# A helical minibinder against a Sphaerotilaceae thioredoxin

The binder covered a surface of this thioredoxin where a short, acid-rich helix lay among loops bearing tryptophans, prolines and other nonpolar residues.

Target sequence: MPAFDPWNDAELLGRHLAREDAELLVVIGAEGWCEKCKRLRPAFETLCQAGMPSQVAWMWLDLEDHHEFLGEFIPPDLPLLLRWRKGFCVQAAVVEDIALDAAPNERVKLRPMHIEGTGVSDPNQGEAVELPALWGEFVAETWAEGSPSR

Starting binder, 93 residues: MFKTLDKVRKVFSLFFTKSQRKILNKFVKKAKNLNEDDEKDVKETIIRAVKVLKIARYLIRKKGVKSKRFLYEFKELFKVHRYLLILYYSFNQ

Co-folded model of the target and the binder:
């Protein structure tokens, strides 16, 4: 299953996120200059296409191409994984590595981060981050006004 | 970077409204006074650059601006944004 494209799939994404069991999984990277992001994006996409549950909308956001969707949020480290359930961010972590040839539960190595205002508590947390309102933006479809196609 | 910022301001001002030009001018002023050794200053400058880029992309996508000069300076501002991001993340090494 391909990633949602925030420029072209706004209406589809909004309908998906209206589901009661909907989840949103976002990885933020910078492929133009971040070598780790360049390496990890294809691996992340492979995993998501192979095994992403149907209730999970997933995407890769690029800091340069998709900066409009992030508002004032700047990830403290890259690539940054964010997960929402029922409109609440329930996970924030830096993706340290993806090893496609590892056992399924060991393929993705994360470094958890503290998420201020989300209710997530992780004793291994890193820097507190101010999260973007991505779920709200996608539900409202405000970023879709400039979409080039339907 | 100073010449790029002046050209961006000059060209964008031709298409921006009065209120949009205030946002543009605040960014250019901030970027020209940037202390590249100060992480918070770099972060603030990125935030202001994003506000300008958001306006410019809105004009391209929703208002149909097709001026070659405007599109060129949009790409130049994109490069400034990349430079600032690279600089910002260098503080976390």
């Amino acid at each position: 299953m391909p990633a949602f494209d925030p420029w072209n799939d706004a209406e589809l994404l909004g309908r998906h996120l209206a589901r009661e069991d909907a989840e949103l999984l976002v990885v933020i990277g910078a492929e133009g200059w971040c070598e780790k992001c360049k390496r990890l994006r294809p691996a992340f996409e492979t995993l998501c296409q192979a095994g992403m549950p149907s209730q999970v909308a997933w995407m890769w956001l690029d800091l340069e191409d998709h900066h409009e969707f992030l508002g004032e949020f700047i990830p403290p480290d890259l690539p940054l994984l964010l997960r929402w359930r029922k409109g609440f961010c329930v996970q924030a972590a830096v993706v340290e590595d993806i090893a496609l040839d590892a056992a399924p539960n060991e393929r993705v190595k994360l470094r958890p981060m503290h998420i201020e205002g989300t209710g997530v508590s992780d004793p291994n947390q890193g820097e507190a981050v101010e999260l973007p309102a991505l779920w709200g933006e996608f539900v409202a479809e405000t970023w879709a006004e400039g979409s080039p196609s339907r | 970077m100073f010449k790029t910022l002046d050209k961006v301001r000059k060209v964008f001002s031709l298409f921006f409204t009065k209120s949009q030009r205030k946002i543009l001018n605040k960014f250019v002023k901030k970027a020209k006074n940037l202390n590249e050794d100060d992480e918070k200053d770099v972060k603030e400058t990125i935030i202001r650059a994003v506000k300008v880029l958001k306006i410019a992309r809105y004009l391209i996508r929703k208002k149909g601006v097709k001026s070659k000069r405007f599109l060129y300076e949009f790409k130049e501002l994109f490069k400034v944004h990349r430079y600032l991001l690279i600089l910002y993340y260098s503080f976390n090494q």

The binder's third helix ran past the target's W7, H67, E68, E72 and I74, while its fourth reached W33, L63, E64 and the loop around P75. All structures and shifts in binding were computed predictions, and none was checked by experiment.

## The acidic helix and its flanking loops

The first variant combined R57K and R82Q, replacing arginines that formed salt bridges with the target's E68 and E64, respectively. It scored below the starting design, which remained the current lead. K57 kept its bridge, whereas Q82 offered E64 a neutral hydrogen bond. The lost charge may have mattered, but neither change was tested alone.

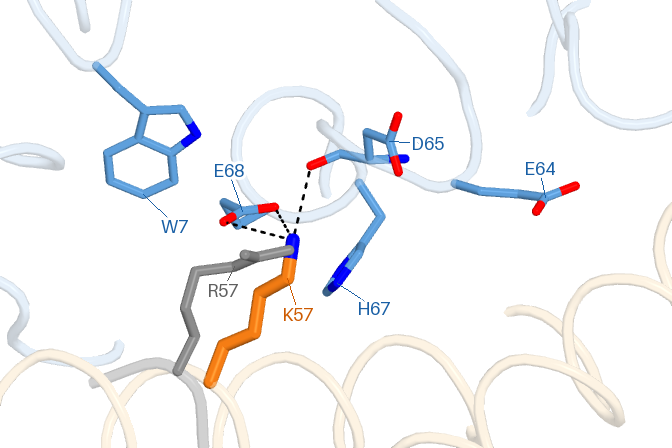
R57K beside target W7, D65 and E68, with the old side chain gray, the new one orange and target residues blue. These views use one predicted model apiece and draw its polar contacts as dashes; the text goes by what most predictions agree on, which may be fewer bonds.

K43R and K62E altered a lysine resting on the target's I74 and another paired with its E145. The calculation strongly disfavored this variant and found no reliable binding pose. Placing a carboxylate near E145 plausibly caused repulsion, although the two changes could not be separated here.

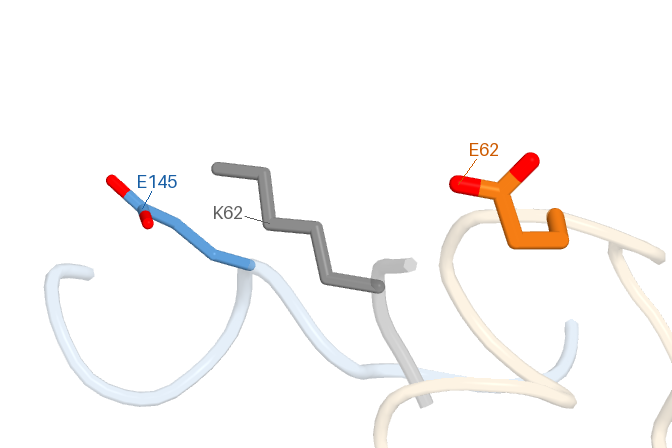
K62E near target E145, with the variant laid onto the earlier design's pose.

Next came K54R and R61Y, at residues touching the target's E68 and W7, respectively. The pair outperformed the current lead in silico and was carried forward. R54 formed a salt bridge with E137, lay against W143 and hydrogen-bonded to the backbone of E68, T142 and W143, while Y61 stayed on W7. Arginine's broad guanidinium group probably helped span these partners, though the tyrosine may also have contributed.

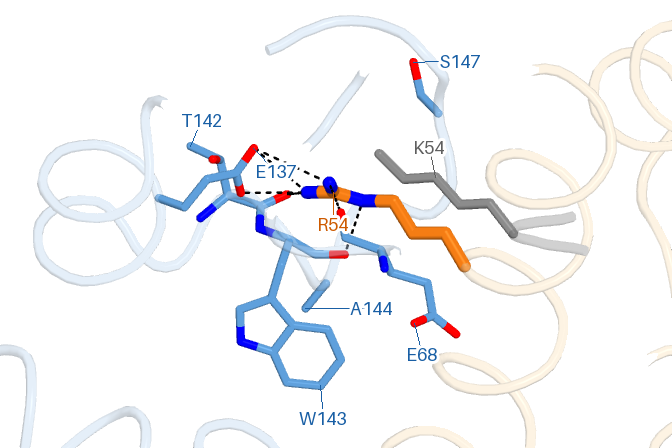
K54R among target E68, E137, T142 and W143.

I86V shortened a side chain lying on the target's W33. The variant scored level with the current lead and was not adopted. Valine still reached the tryptophan, suggesting that the extra carbon added little.

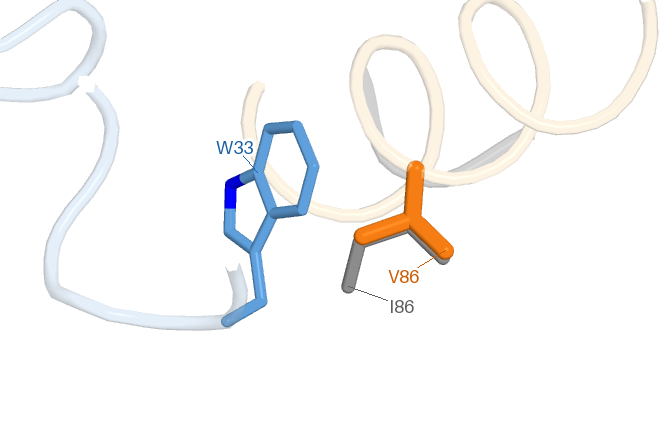
I86V beside target W33.

L53K and F78R put positive charges in place of nonpolar residues touching the target's E68 and E64, respectively. The calculation favored the pair, and it became the current lead. K53 gained a salt bridge to E68 and a hydrogen bond to the E64 backbone, while R78 paired with D65. Matching the helix's negative charge apparently outweighed the loss of R54's bonds to the T142 and W143 backbone.

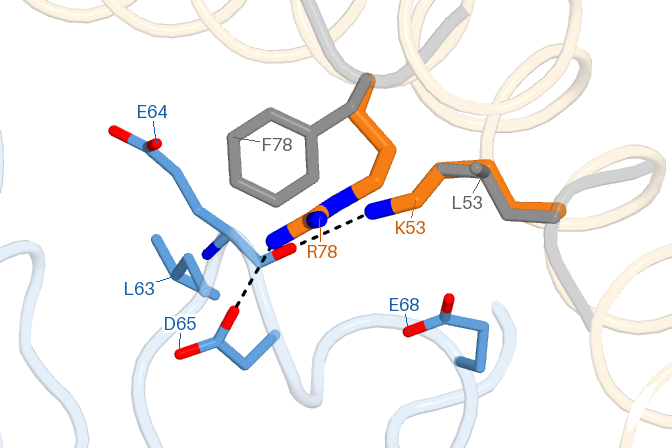
L53K and F78R facing target E64, D65 and E68.

I46V trimmed a contact with the target's I74, and the accompanying K53Y replaced the lysine bound to E68 and E64. This variant scored far below the current lead. V46 and Y53 still touched I74 and E68, respectively, but the lysine's salt bridge and hydrogen bond were gone, as was the bond from binder R82 to the target's G32 backbone. Those polar losses offered a likely explanation, without clearing the valine.

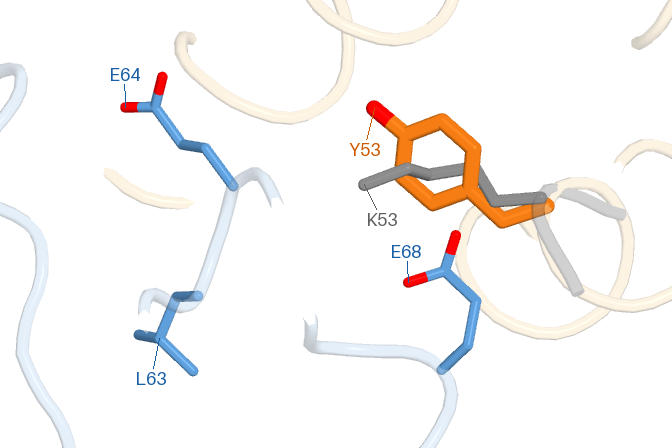
K53Y near target L63, E64 and E68.

K43R was then tried alone, at the lysine lying on the target's I74. It outperformed the current lead in silico and was kept. The arginine preserved that contact and added a hydrogen bond to the E72 backbone, probably through its longer reach. In hindsight, this pointed to K62E as the liability in the earlier pairing.

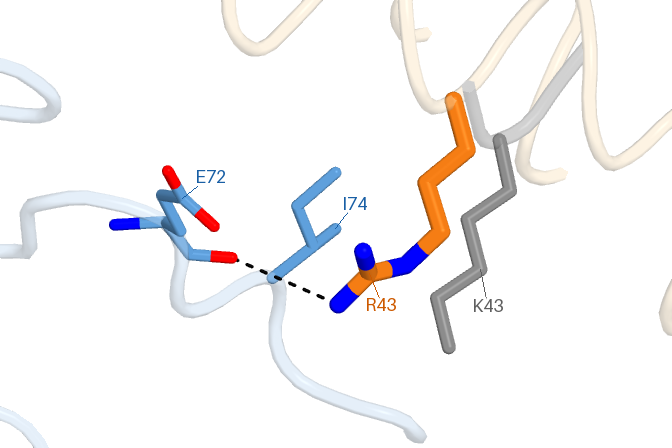
K43R beside target E72 and I74.

R78N replaced the arginine paired with the target's D65. The calculation disfavored it. Short and neutral, asparagine made no lasting contact with the target, which suggested that the salt bridge had been useful.

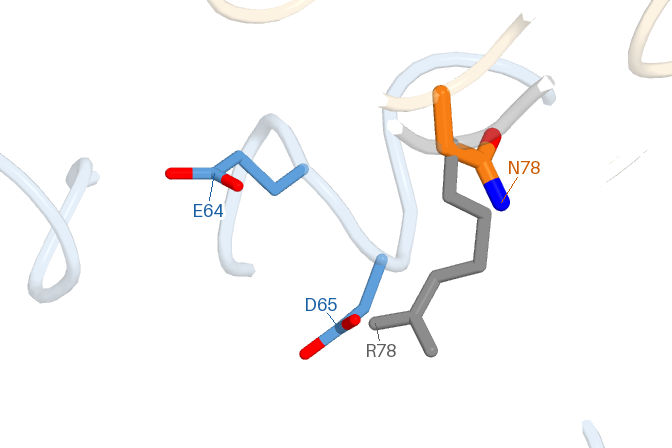
R78N near target E64 and D65.

K53S shortened the lysine that bridged to the target's E68 and bonded to the E64 backbone. It underperformed in silico, leaving the current lead in place. Serine hydrogen-bonded to E68 but supplied neither a charge nor the backbone link. As with tyrosine, a hydroxyl seemed a poor substitute for a long cation.

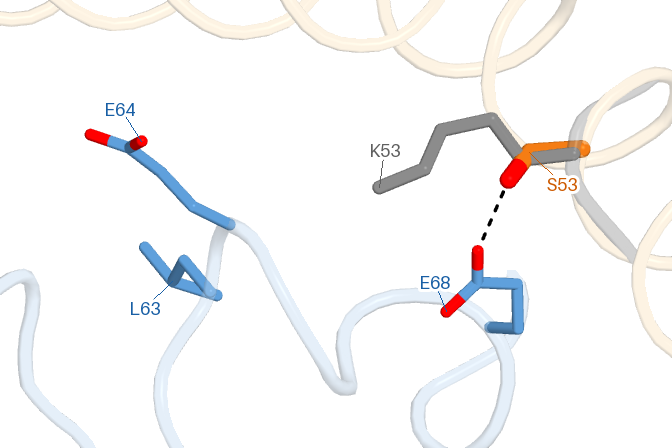
K53S near target L63, E64 and E68.

## The nonpolar patch around target W33

Y89A removed a ring that lay against the target's W33, I74, P75 and L78, along with a hydrogen bond to the P75 backbone. The variant scored far below the current lead. Alanine touched only W33, so the tyrosine had probably served as an anchor, both filling this patch and bonding to its edge.

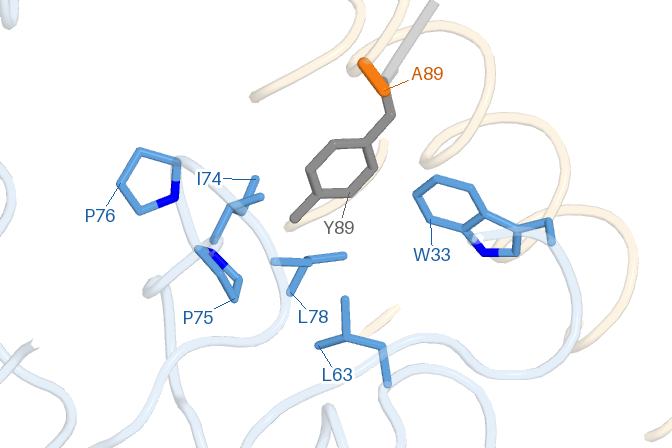
Y89A among target W33, I74, P75 and L78.

L85D and I86M changed neighbors that both rested on the target's W33, with the leucine also touching L63. The pair was heavily disfavored by the calculation, and no dependable pose emerged. Burying a carboxylate against nonpolar side chains is usually costly, making aspartate the likelier cause, though methionine was not tested separately.

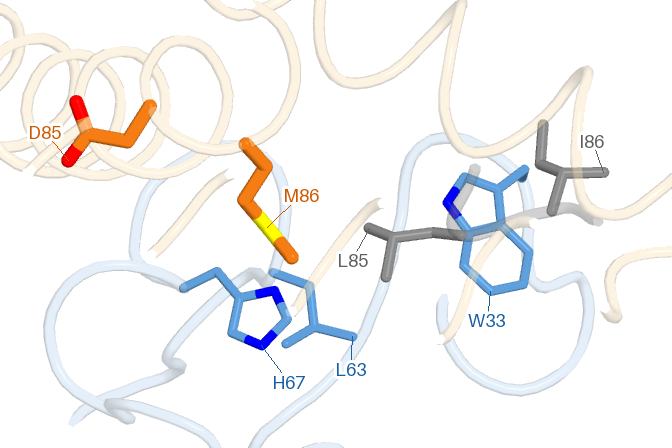
L85D and I86M near target W33 and L63, with the variant laid onto the earlier design's pose.

F74M and I86A altered a phenylalanine that only grazed the target's E68 and the isoleucine on W33. Together they underperformed by a wide margin in silico. M74 had no stable partner, and although A86 still touched W33, the binder's R82 lost contact with it and Y58 left the target's W143. Alanine may have been too small where valine had sufficed, or M74 may have disturbed the binder's own packing.

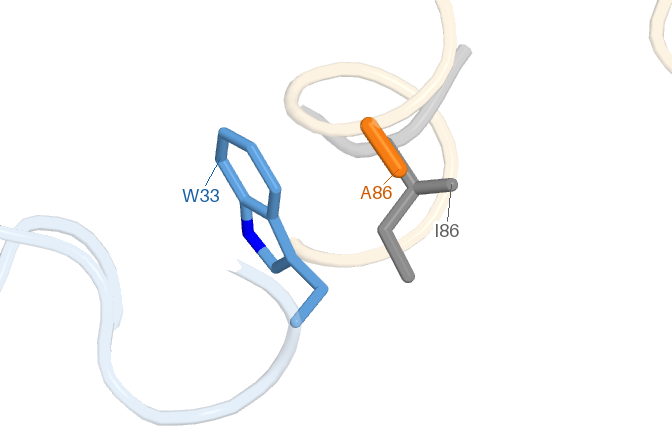
I86A beside target W33.

L85F enlarged the leucine lying against the target's W33 and L63. It scored well below the current lead. The ring kept both partners and reached H67, but the binder's H81 and R82 lost their hydrogen bonds to the target's H67 and G32. The added bulk probably displaced these neighbors.

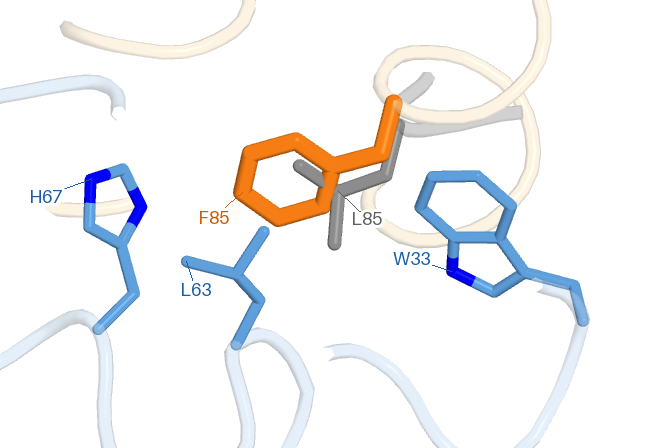
L85F among target W33, L63 and H67.

## Around target W7, E68 and W143

Y61F removed the hydroxyl from a tyrosine touching the target's W7 and W143, while K63P replaced a lysine with no persistent target contact. The calculation strongly disfavored the combination. Neither new residue held onto the target, and binder K62 lost its contact with W143. Proline may have distorted the third helix, so the hydroxyl's own value remained uncertain.

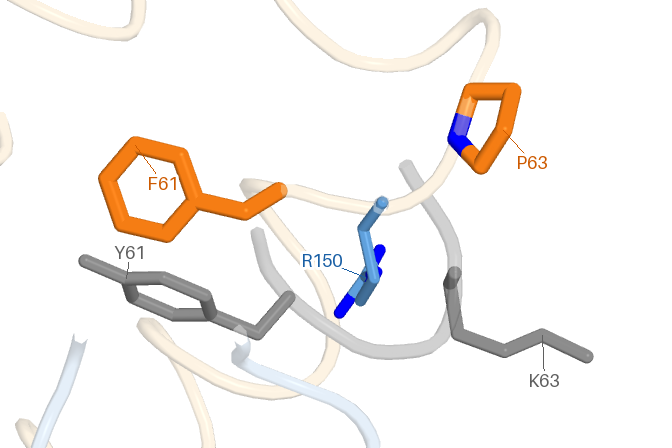
Y61F and K63P with target R150, the old binder laid onto the new pose.

R57E reversed the charge of an arginine engaging the target's W7, D65 and E68, and came with L85F, again at the leucine on W33 and L63. The variant scored far below the current lead. E57 sat close to the like-charged E68, the binder's K51 and R54 lost their salt bridges to E72 and E137, and F85 spread onto E64 and H67. Repulsion was plausible, but its share was unclear because L85F alone had already been costly.

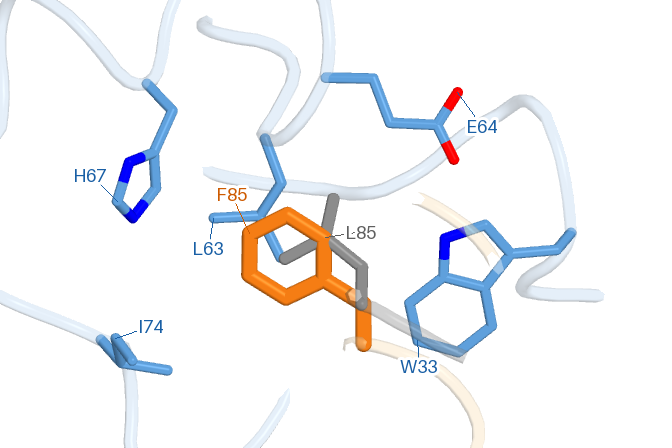
L85F among target W33, L63, E64 and H67.

R54K and Y61R altered the arginine bonded to the target's E68 and E137 and the tyrosine on W7 and W143. The pair underperformed in silico and was set aside. K54 still touched E68 and W143 but lost the salt bridge and backbone bond, while R61 bonded to the W7 backbone and left W143. This reversal of an earlier pair again suggested that arginine and tyrosine suited these sites, without separating their contributions.

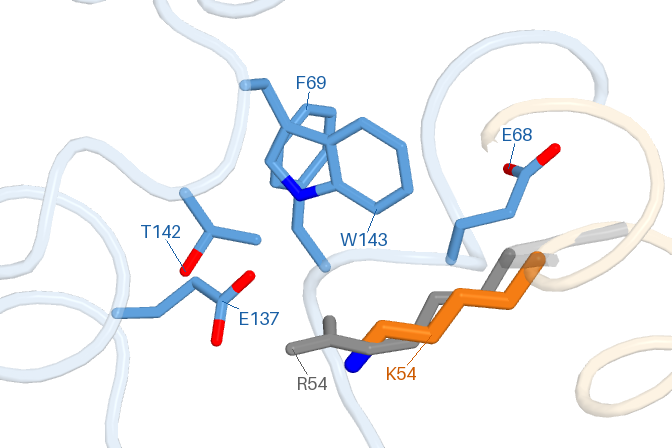
R54K near target E68, E137 and W143.

## The interface as a whole

The best design carried K43R, L53K, K54R, R61Y and F78R. It scored far above the start, with a confidently predicted interface.

Final binder: MFKTLDKVRKVFSLFFTKSQRKILNKFVKKAKNLNEDDEKDVRETIIRAVKVKRIARYLIYKKGVKSKRFLYEFKELRKVHRYLLILYYSFNQ

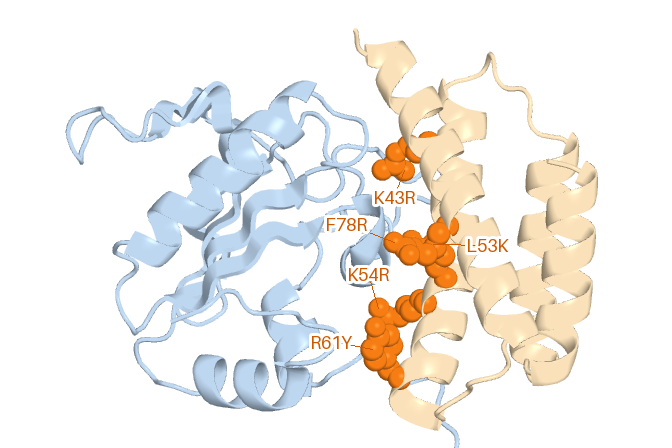
The final complex, with the target pale blue, the binder pale orange and side chains differing from the start as orange spheres.

The predictions favored long, positive side chains facing the target's acids: binder K53 and R57 at E68, R78 at D65, R82 at E64 and R54 at E137, with R43 reaching the E72 backbone. Single changes supported positions 43, 53 and 78, while evidence for the others came from pairs, as it did for Y61 against the target's W7 and W143.

On the patch around target W33, the calculation favored close nonpolar fit: tyrosine at binder position 89, leucine at 85, and isoleucine or valine at 86. It argued against short neutral residues at 53 and 78, alanine at 89 and phenylalanine at 85. Less certainly, it also warned against acids at 57, 62 or 85 and proline within the third helix.